The target was a DUF465 domain-containing protein, possibly a single domain of it.

Target sequence: MAELLEENLGAEIERLVAEHRRYSQRLEELMGKPYLSAEEQMEEVRMKKLKLHAKDLISALEHRAAAVA

Starting nanobody (numbered sequentially, like the target): QVQLVESGGALVQPGGSLRLSCAASGFTVSDEYMRWYRQAPGKEREWVAGMLADDDFTSYEDSVKGRFTISRDDARNTVYLQMNSLKPEDTAVYYCNVYKGRQYWGQGTQVTVSS

Folding the sequences together gives this model.
Amino acid sequence: MAELLEENLGAEIERLVAEHRRYSQRLEELMGKPYLSAEEQMEEVRMKKLKLHAKDLISALEHRAAAVA
Amino acid sequence: QVQLVESGGALVQPGGSLRLSCAASGFTVSDEYMRWYRQAPGKEREWVAGMLADDDFTSYEDSVKGRFTISRDDARNTVYLQMNSLKPEDTAVYYCNVYKGRQYWGQGTQVTVSS
Repeated sequence: MAELLEENLGAEIERLVAEHRRYSQRLEELMGKPYLSAEEQMEEVRMKKLKLHAKDLISALEHRAAAVA
Repeated sequence: QVQLVESGGALVQPGGSLRLSCAASGFTVSDEYMRWYRQAPGKEREWVAGMLADDDFTSYEDSVKGRFTISRDDARNTVYLQMNSLKPEDTAVYYCNVYKGRQYWGQGTQVTVSS
């Protein structure tokens, strides 16, 4: 695997990690509230889905790069 | 300054076990996506496992799944790779890795699986 490919993979994963952290922080805020509005309940579901998607993309990037090697 | 120092590599027989350690300094391992890579003679470095401490998310390369386990000790700022059921094809130099604006690698630790 070329040095440039490793750098591009690292940078893209760093971006996904930052997104994952943002979703986690919002979920912590929502979980700290005694009550959630209907809109906040929908946001909680969306944040959980986005968080899972970020993890799936990190895994997919790792496996795709490994297959090309 | 970011530093990664691997240890625990050894010569073991097929079917054996080893635990590798990666002592980190200059950053906190639980804030980052930590990875293990390996490089066999004459081959390019290949990804083995990754861990994001938030959610205890782990991911593994297909050939090591079920045999290797990545973990961490936050008090020691250290990442581990537990390797079980070792095979000759696991022979490689194992590297700890983090990307923080650029790639950081340790010096590597040699694992040799041979009878």

All structures and binding effects here were model predictions, plausible guesses rather than measurements.

Trial 1 was F57->V, and in its presence predicted binding appeared greatly diminished. In CDR2 of the starting binder, F57 had rested against target K55 and I58. The variant could not be placed on the target with confidence. Valine is also hydrophobic, but it was probably too short to cover the surface that the ring had covered.

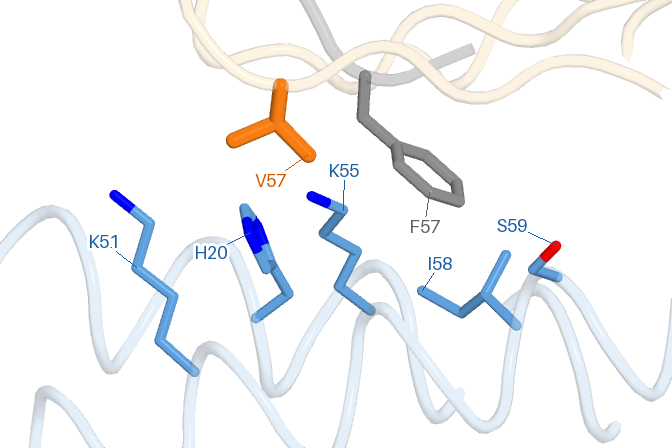
F57->V near target K55 and I58, with the old side chain gray, the new one orange and target residues blue. Each close-up shows one of several predicted models, with close polar atoms joined by dashes; some don't hold up in repeat predictions, and the text doesn't count them.

In trial 2, the Y33->T form of the binder was predicted to grip the target far less tightly. Y33, in CDR1, had lain against target I13, V17 and I58, and had both touched and hydrogen-bonded to target E62. No reliable complex emerged. Threonine kept a hydroxyl, but presumably lacked the reach and bulk to fill this largely hydrophobic patch.

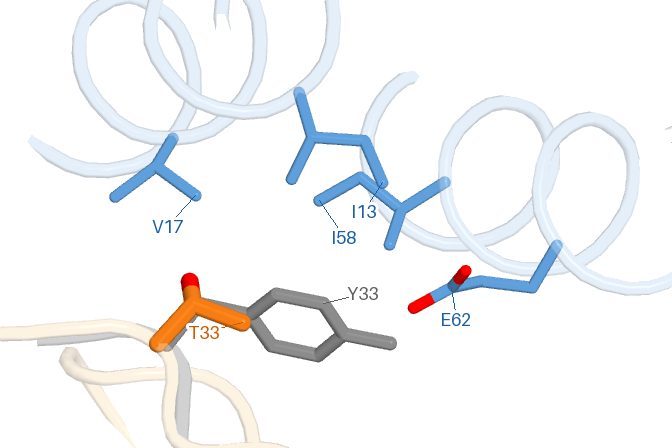
Y33->T, overlaid on the earlier pose, with target I13, V17, I58 and E62.

Trial 3 evaluated R35->Q + G101->R + R102->S, giving a much looser predicted binder than the best design so far. R35 in CDR1 had formed a salt bridge with target E62. In CDR3, the G101 backbone had hydrogen-bonded to target E14, while R102 only grazed target E7. The binding mode became uncertain. Losing the charge opposite E62 was a plausible cause, but the swaps could not be separated.

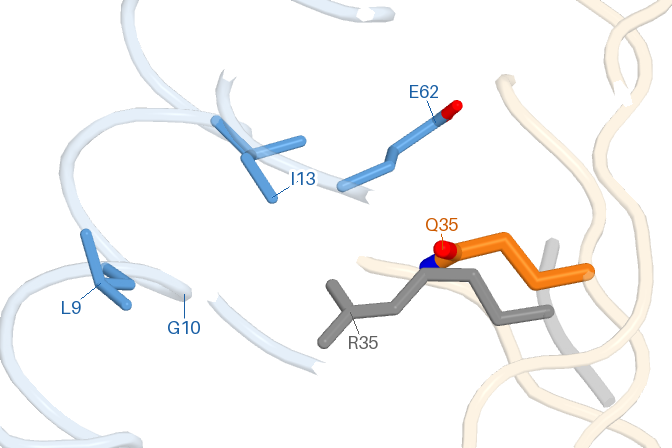
R35->Q with target L9, G10, I13 and E62.

When trial 4 introduced R35->K + D55->Q + S59->Q, the computed verdict for binding was severe impairment. In CDR2, D55 had paired with target K51 and K55, and the binder's S59 had hydrogen-bonded to the target's own S59. No dependable pose remained. Lysine kept the charge facing target E62 with less reach, and Q55 gave up its charge altogether, so either could have contributed.

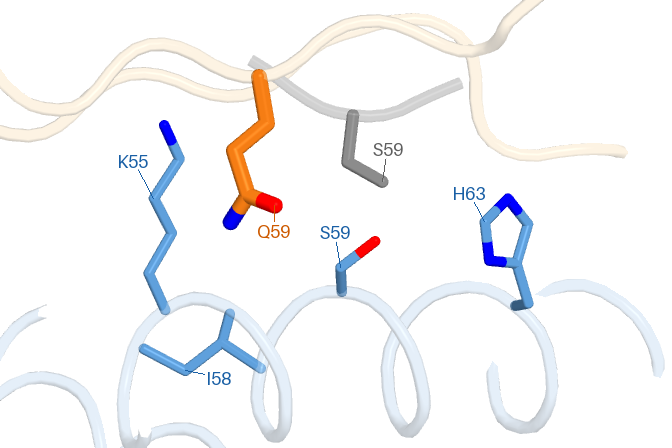
Binder S59->Q with target K55, I58, S59 and H63.

Once D55->E + F57->R + G101->I was introduced in trial 5, the binder became far weaker in the prediction. Its position on the target was unresolved. Binder E55 was still acidic, but R57 replaced a ring with a positive charge beside target K55, and I101 may have strained the backbone that bonded to target E14.

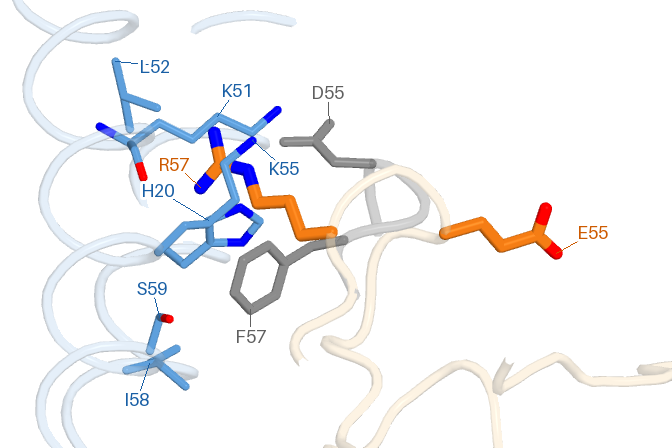
F57->R + D55->E, overlaid on the earlier pose, near target K51, K55 and I58.

Incorporating D31->M + Y33->Q + D54->N in trial 6 sharply reduced predicted affinity. The backbone of D31 in CDR1 had bonded to target R21, and D54 in CDR2 had leaned on target H20 and bonded to target S24. The model found no convincing complex. Loss of the ring at binder position 33 was a likely contributor, given trial 2, though it was not isolated here.

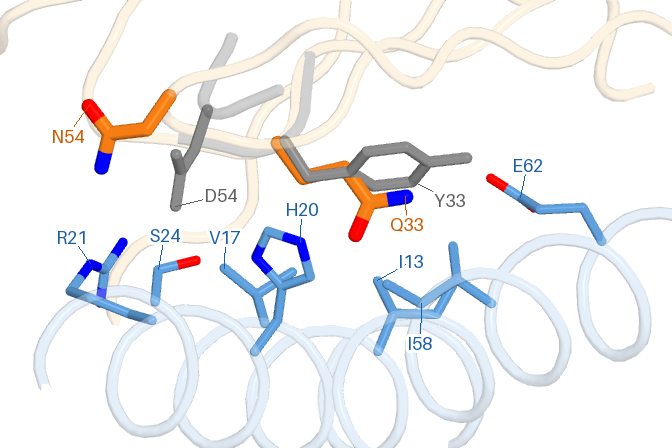
Y33->Q + D54->N, overlaid on the earlier pose, near target I13, H20, S24 and E62.

In the presence of Y99->M, in trial 7, modelled binding appeared diminished. Y99 in CDR3 had stretched along target E7, G10, A11 and E14, hydrogen-bonding to E7. Methionine touched target I13 and E14 instead. The framework lost its R45 salt bridge to target E6 and its W47 bond to target E62, and binder D54 left target H20. New contacts, from binder E32 to target R21 and binder L52 to target K55 and I58, apparently did not compensate.

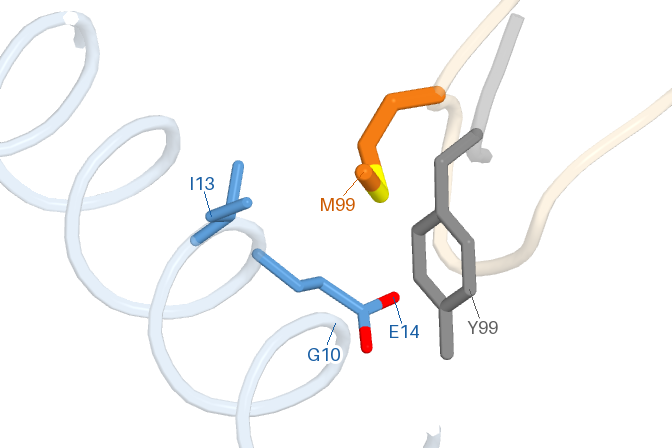
Y99->M, with the old binder overlaid on the new pose, beside target G10, I13 and E14.

In trial 8, the S59->E form was predicted to grip the target more tightly. Glutamate kept the hydrogen bond to target S59, also pressed against that residue, and bonded to target H63, while the binder's Y60 backbone lost its own bond to H63. The longer, acidic side chain seemed well suited to accepting hydrogen bonds from both serine and histidine. This became the best design so far.

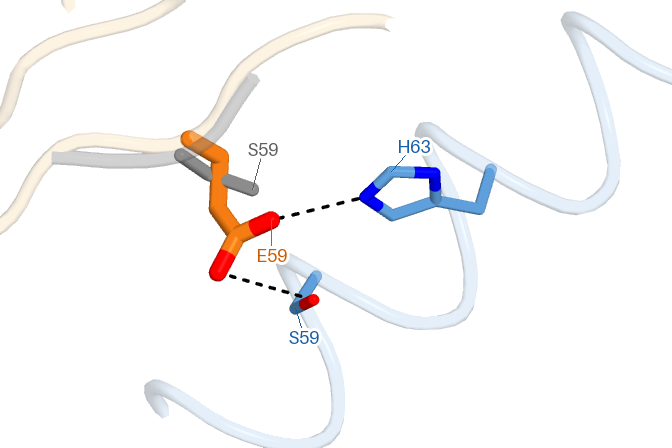
Binder S59->E with target S59 and H63.

Trial 9 evaluated R35->I on that design, and the result was a far looser predicted binder. Isoleucine could not keep the salt bridge to target E62, and no trustworthy pose was found. Made alone, this swap suggested that a hydrophobic side chain was no substitute for the arginine.

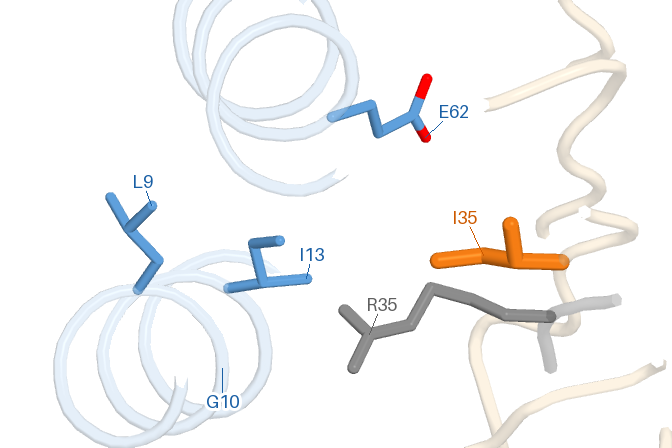
R35->I with target L9, G10, I13 and E62.

When trial 10 introduced R35->A, the predicted verdict was again severe impairment. Alanine made no lasting contact with the target. Along with the salt bridge went the hydrogen bonds from binder W47 to target E62 and from binder E59 to target H63. The arginine therefore seemed to steady the neighbouring contacts as well as supply a charge.

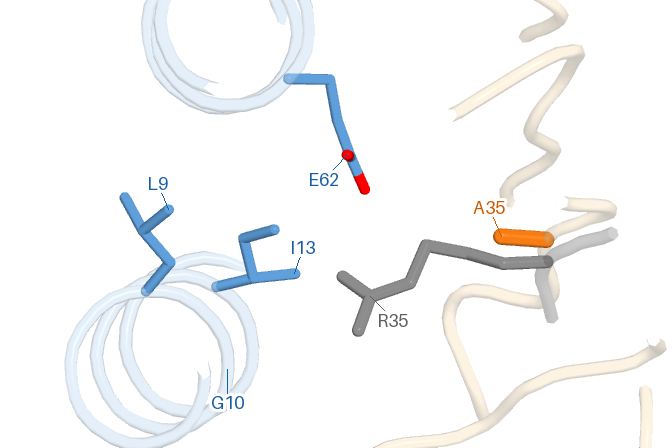
R35->A with target L9, G10, I13 and E62.

Once L52->G was introduced in trial 11, the binder became weaker in the model. The CDR2 leucine had sat against target V17 and H20, whereas glycine held no consistent contact. Binder D55 also lost its salt bridges to target K51 and K55, suggesting that the leucine both covered target surface and helped position the loop.

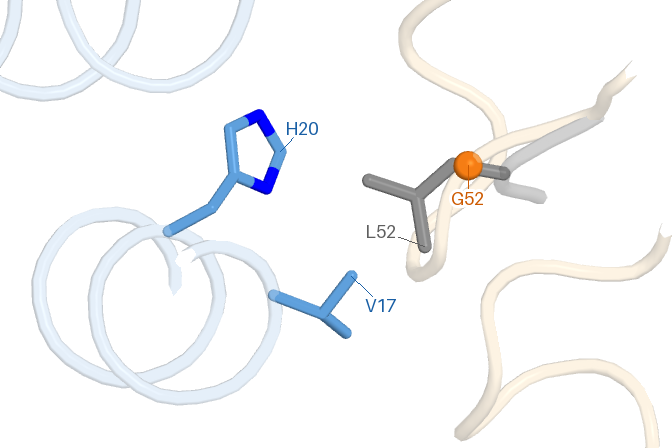
Binder L52->G with target V17 and H20.

Incorporating Y33->I + D54->W + F57->E in trial 12 greatly reduced expected affinity. No arrangement of the complex was credible. The binder had lost both rings that met target I58, along with the D54 carboxylate, which by now also paired with target K51. Trials 1 and 2 made the missing rings likely causes, and left the effect of W54 unknown.

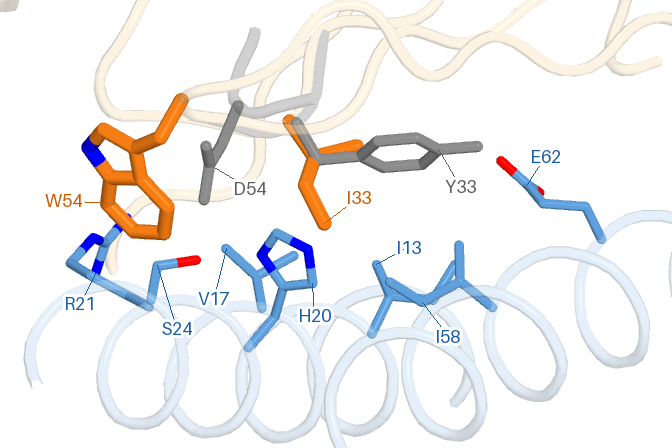
Y33->I + D54->W, overlaid on the earlier pose, near target I13, H20, I58 and E62.

With Y99->W present in trial 13, predicted binding appeared diminished. Tryptophan covered the same target residues, E7, G10, A11 and E14, but hydrogen-bonded to E14 instead of E7. As with methionine, the salt bridge from binder R45 to target E6 disappeared. Tyrosine's particular shape may have seated this end of the interface better than either replacement.

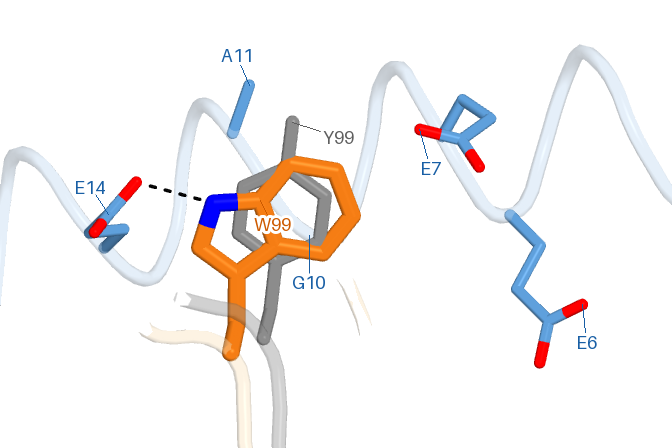
Y99->W with target E6, E7, G10, A11 and E14.

In trial 14, the F57->Y form was computed to grip the target less tightly. Tyrosine still touched target K55 and added a hydrogen bond to its backbone, but no longer reached target I58. As in trial 1, hydrophobic coverage seemed to matter here, and a new polar bond did not make up for it.

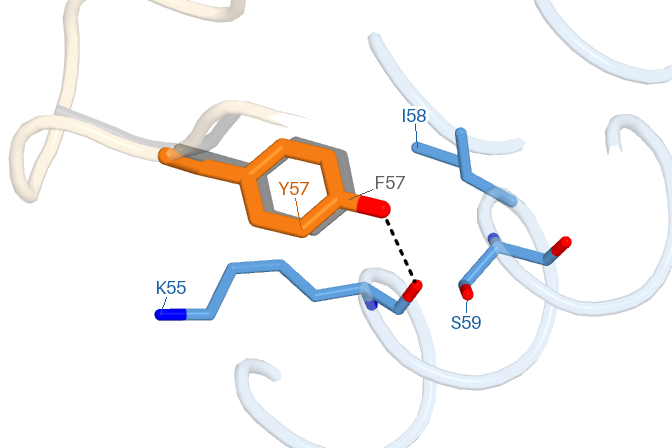
F57->Y with target K55, I58 and S59.

Trial 15 evaluated D55->Q + E59->R + K100->T, yielding a much looser predicted binder than the best design so far. The complex could not be modelled reliably. K100 in CDR3 had only brushed target E14, so suspicion fell on the lost acids, one facing target K51 and K55, the other target S59 and H63. Neither loss was isolated.

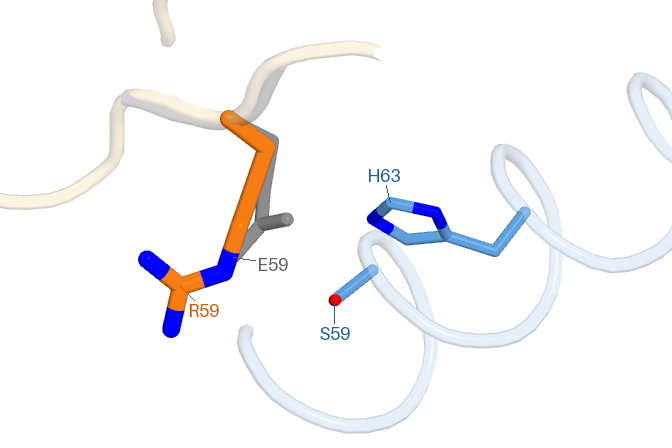
E59->R, overlaid on the earlier pose, with target S59 and H63.

When trial 16 introduced Y33->W, the computed verdict was improvement. Tryptophan kept the contacts with target I13, I58 and E62, including the hydrogen bond to E62. Contact with target V17 was lost, as was the bond from binder W47 to E62, so the contacts alone did not explain the gain. The larger ring may have filled the patch more snugly, consistent with threonine's poor showing. W33 joined E59 in the best design so far.

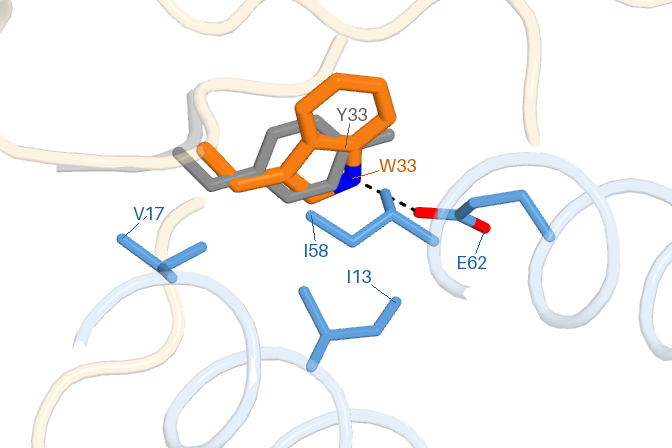
Y33->W with target I13, V17, I58 and E62.

Once D31->Y was introduced in trial 17, the predicted binder was neither clearly tighter nor weaker. Tyrosine lay against target R21 in place of the backbone hydrogen bond. Binder D54 lost target H20, S24 and K51, while binder D55 picked up H20 and binder W47 regained its bond to target E62. These changes seemed to cancel, and the swap was not kept.

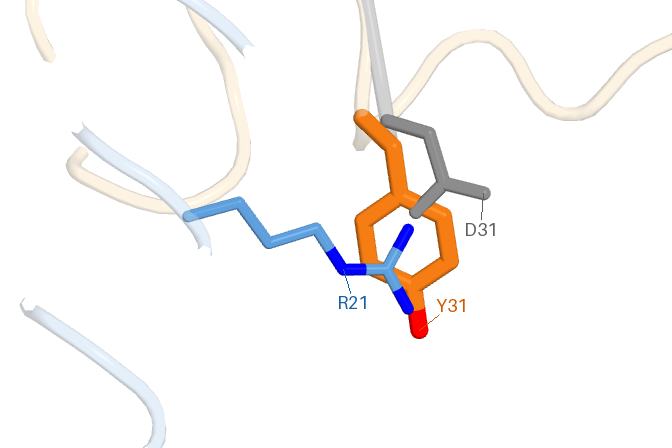
D31->Y with target R21.

Incorporating A53->G + D54->S + Q103->N in trial 18 boosted predicted affinity. Binder position 53 made no lasting target contact before or after, and N103 in CDR3 kept glutamine's bond to the target E6 backbone. S54 merely grazed target H20, giving up the links to target S24 and K51, but binder D55 now bonded to H20 and pressed against both H20 and target K55. A less crowded CDR2 may have let D55 settle, although a similar shift had brought no net gain in trial 17. No single swap could be credited, and all three entered the best design so far.

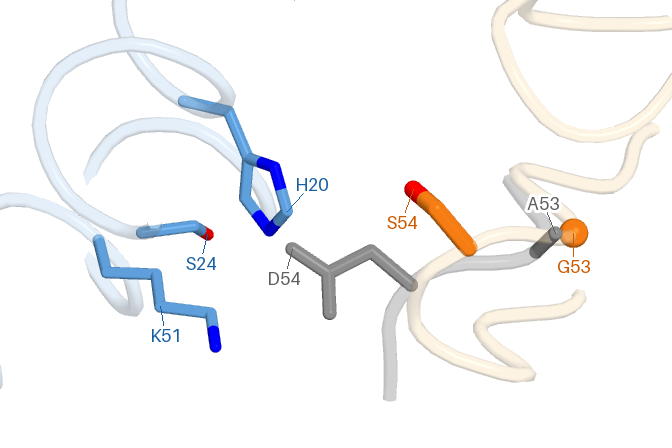
D54->S + A53->G with target H20, S24 and K51.

In the presence of D55->E + E59->D + Y99->E, in trial 19, predicted binding appeared greatly diminished. No well-defined pose survived. The first two swaps kept their charges but altered their reach, toward target H20, K51 and K55 and toward target S59 and H63, respectively. The third replaced a ring with an acid near target E7 and E14, where repulsion was plausible. Their separate effects were unknown.

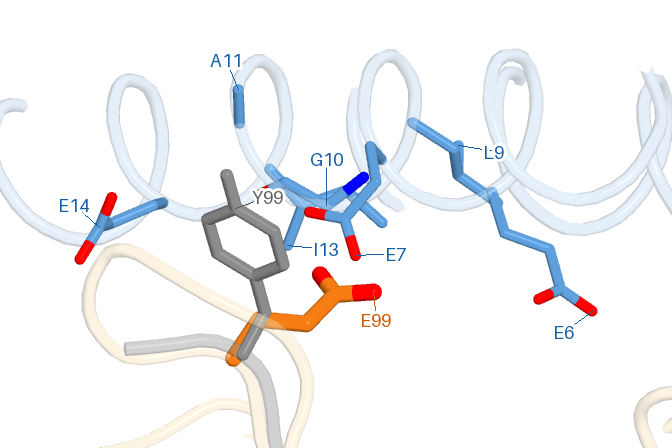
Y99->E, overlaid on the earlier pose, near target E7, G10, A11 and E14.

The best design overall came from trial 18 and carried Y33->W + A53->G + D54->S + S59->E + Q103->N. It was predicted to bind far better than the start, with a confidently modelled interface.

Final sequence: QVQLVESGGALVQPGGSLRLSCAASGFTVSDEWMRWYRQAPGKEREWVAGMLGSDDFTEYEDSVKGRFTISRDDARNTVYLQMNSLKPEDTAVYYCNVYKGRNYWGQGTQVTVSS

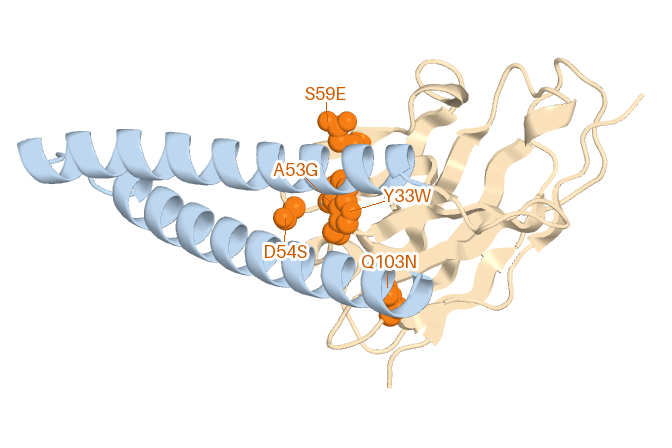
The final complex, target pale blue and binder pale orange, with side chains that differ from the start as orange spheres.

Against this helical target, the predictions favored well-fitted rings backed by complementary charges. Binder position 33 needed a large aromatic against target I13, I58 and E62, preferably tryptophan, with R35 forming a salt bridge to E62. Phenylalanine suited binder position 57 against target K55 and I58, and tyrosine suited position 99 along target E7, G10, A11 and E14. Leucine at binder position 52 covered target H20, and glutamate at 59 bonded to target S59 and H63. The final design also retained D55 opposite target K51 and K55, and R45 opposite target E6, though neither was swapped alone. Binder positions 31 and 54 seemed more tolerant.

The predictions argued against shrinking the binder's side chains at 33, 52 or 57, removing its charge at 35, and assuming that one aromatic could stand in for another. An added hydrogen bond was a poor trade when it cost hydrophobic contact, as at position 57.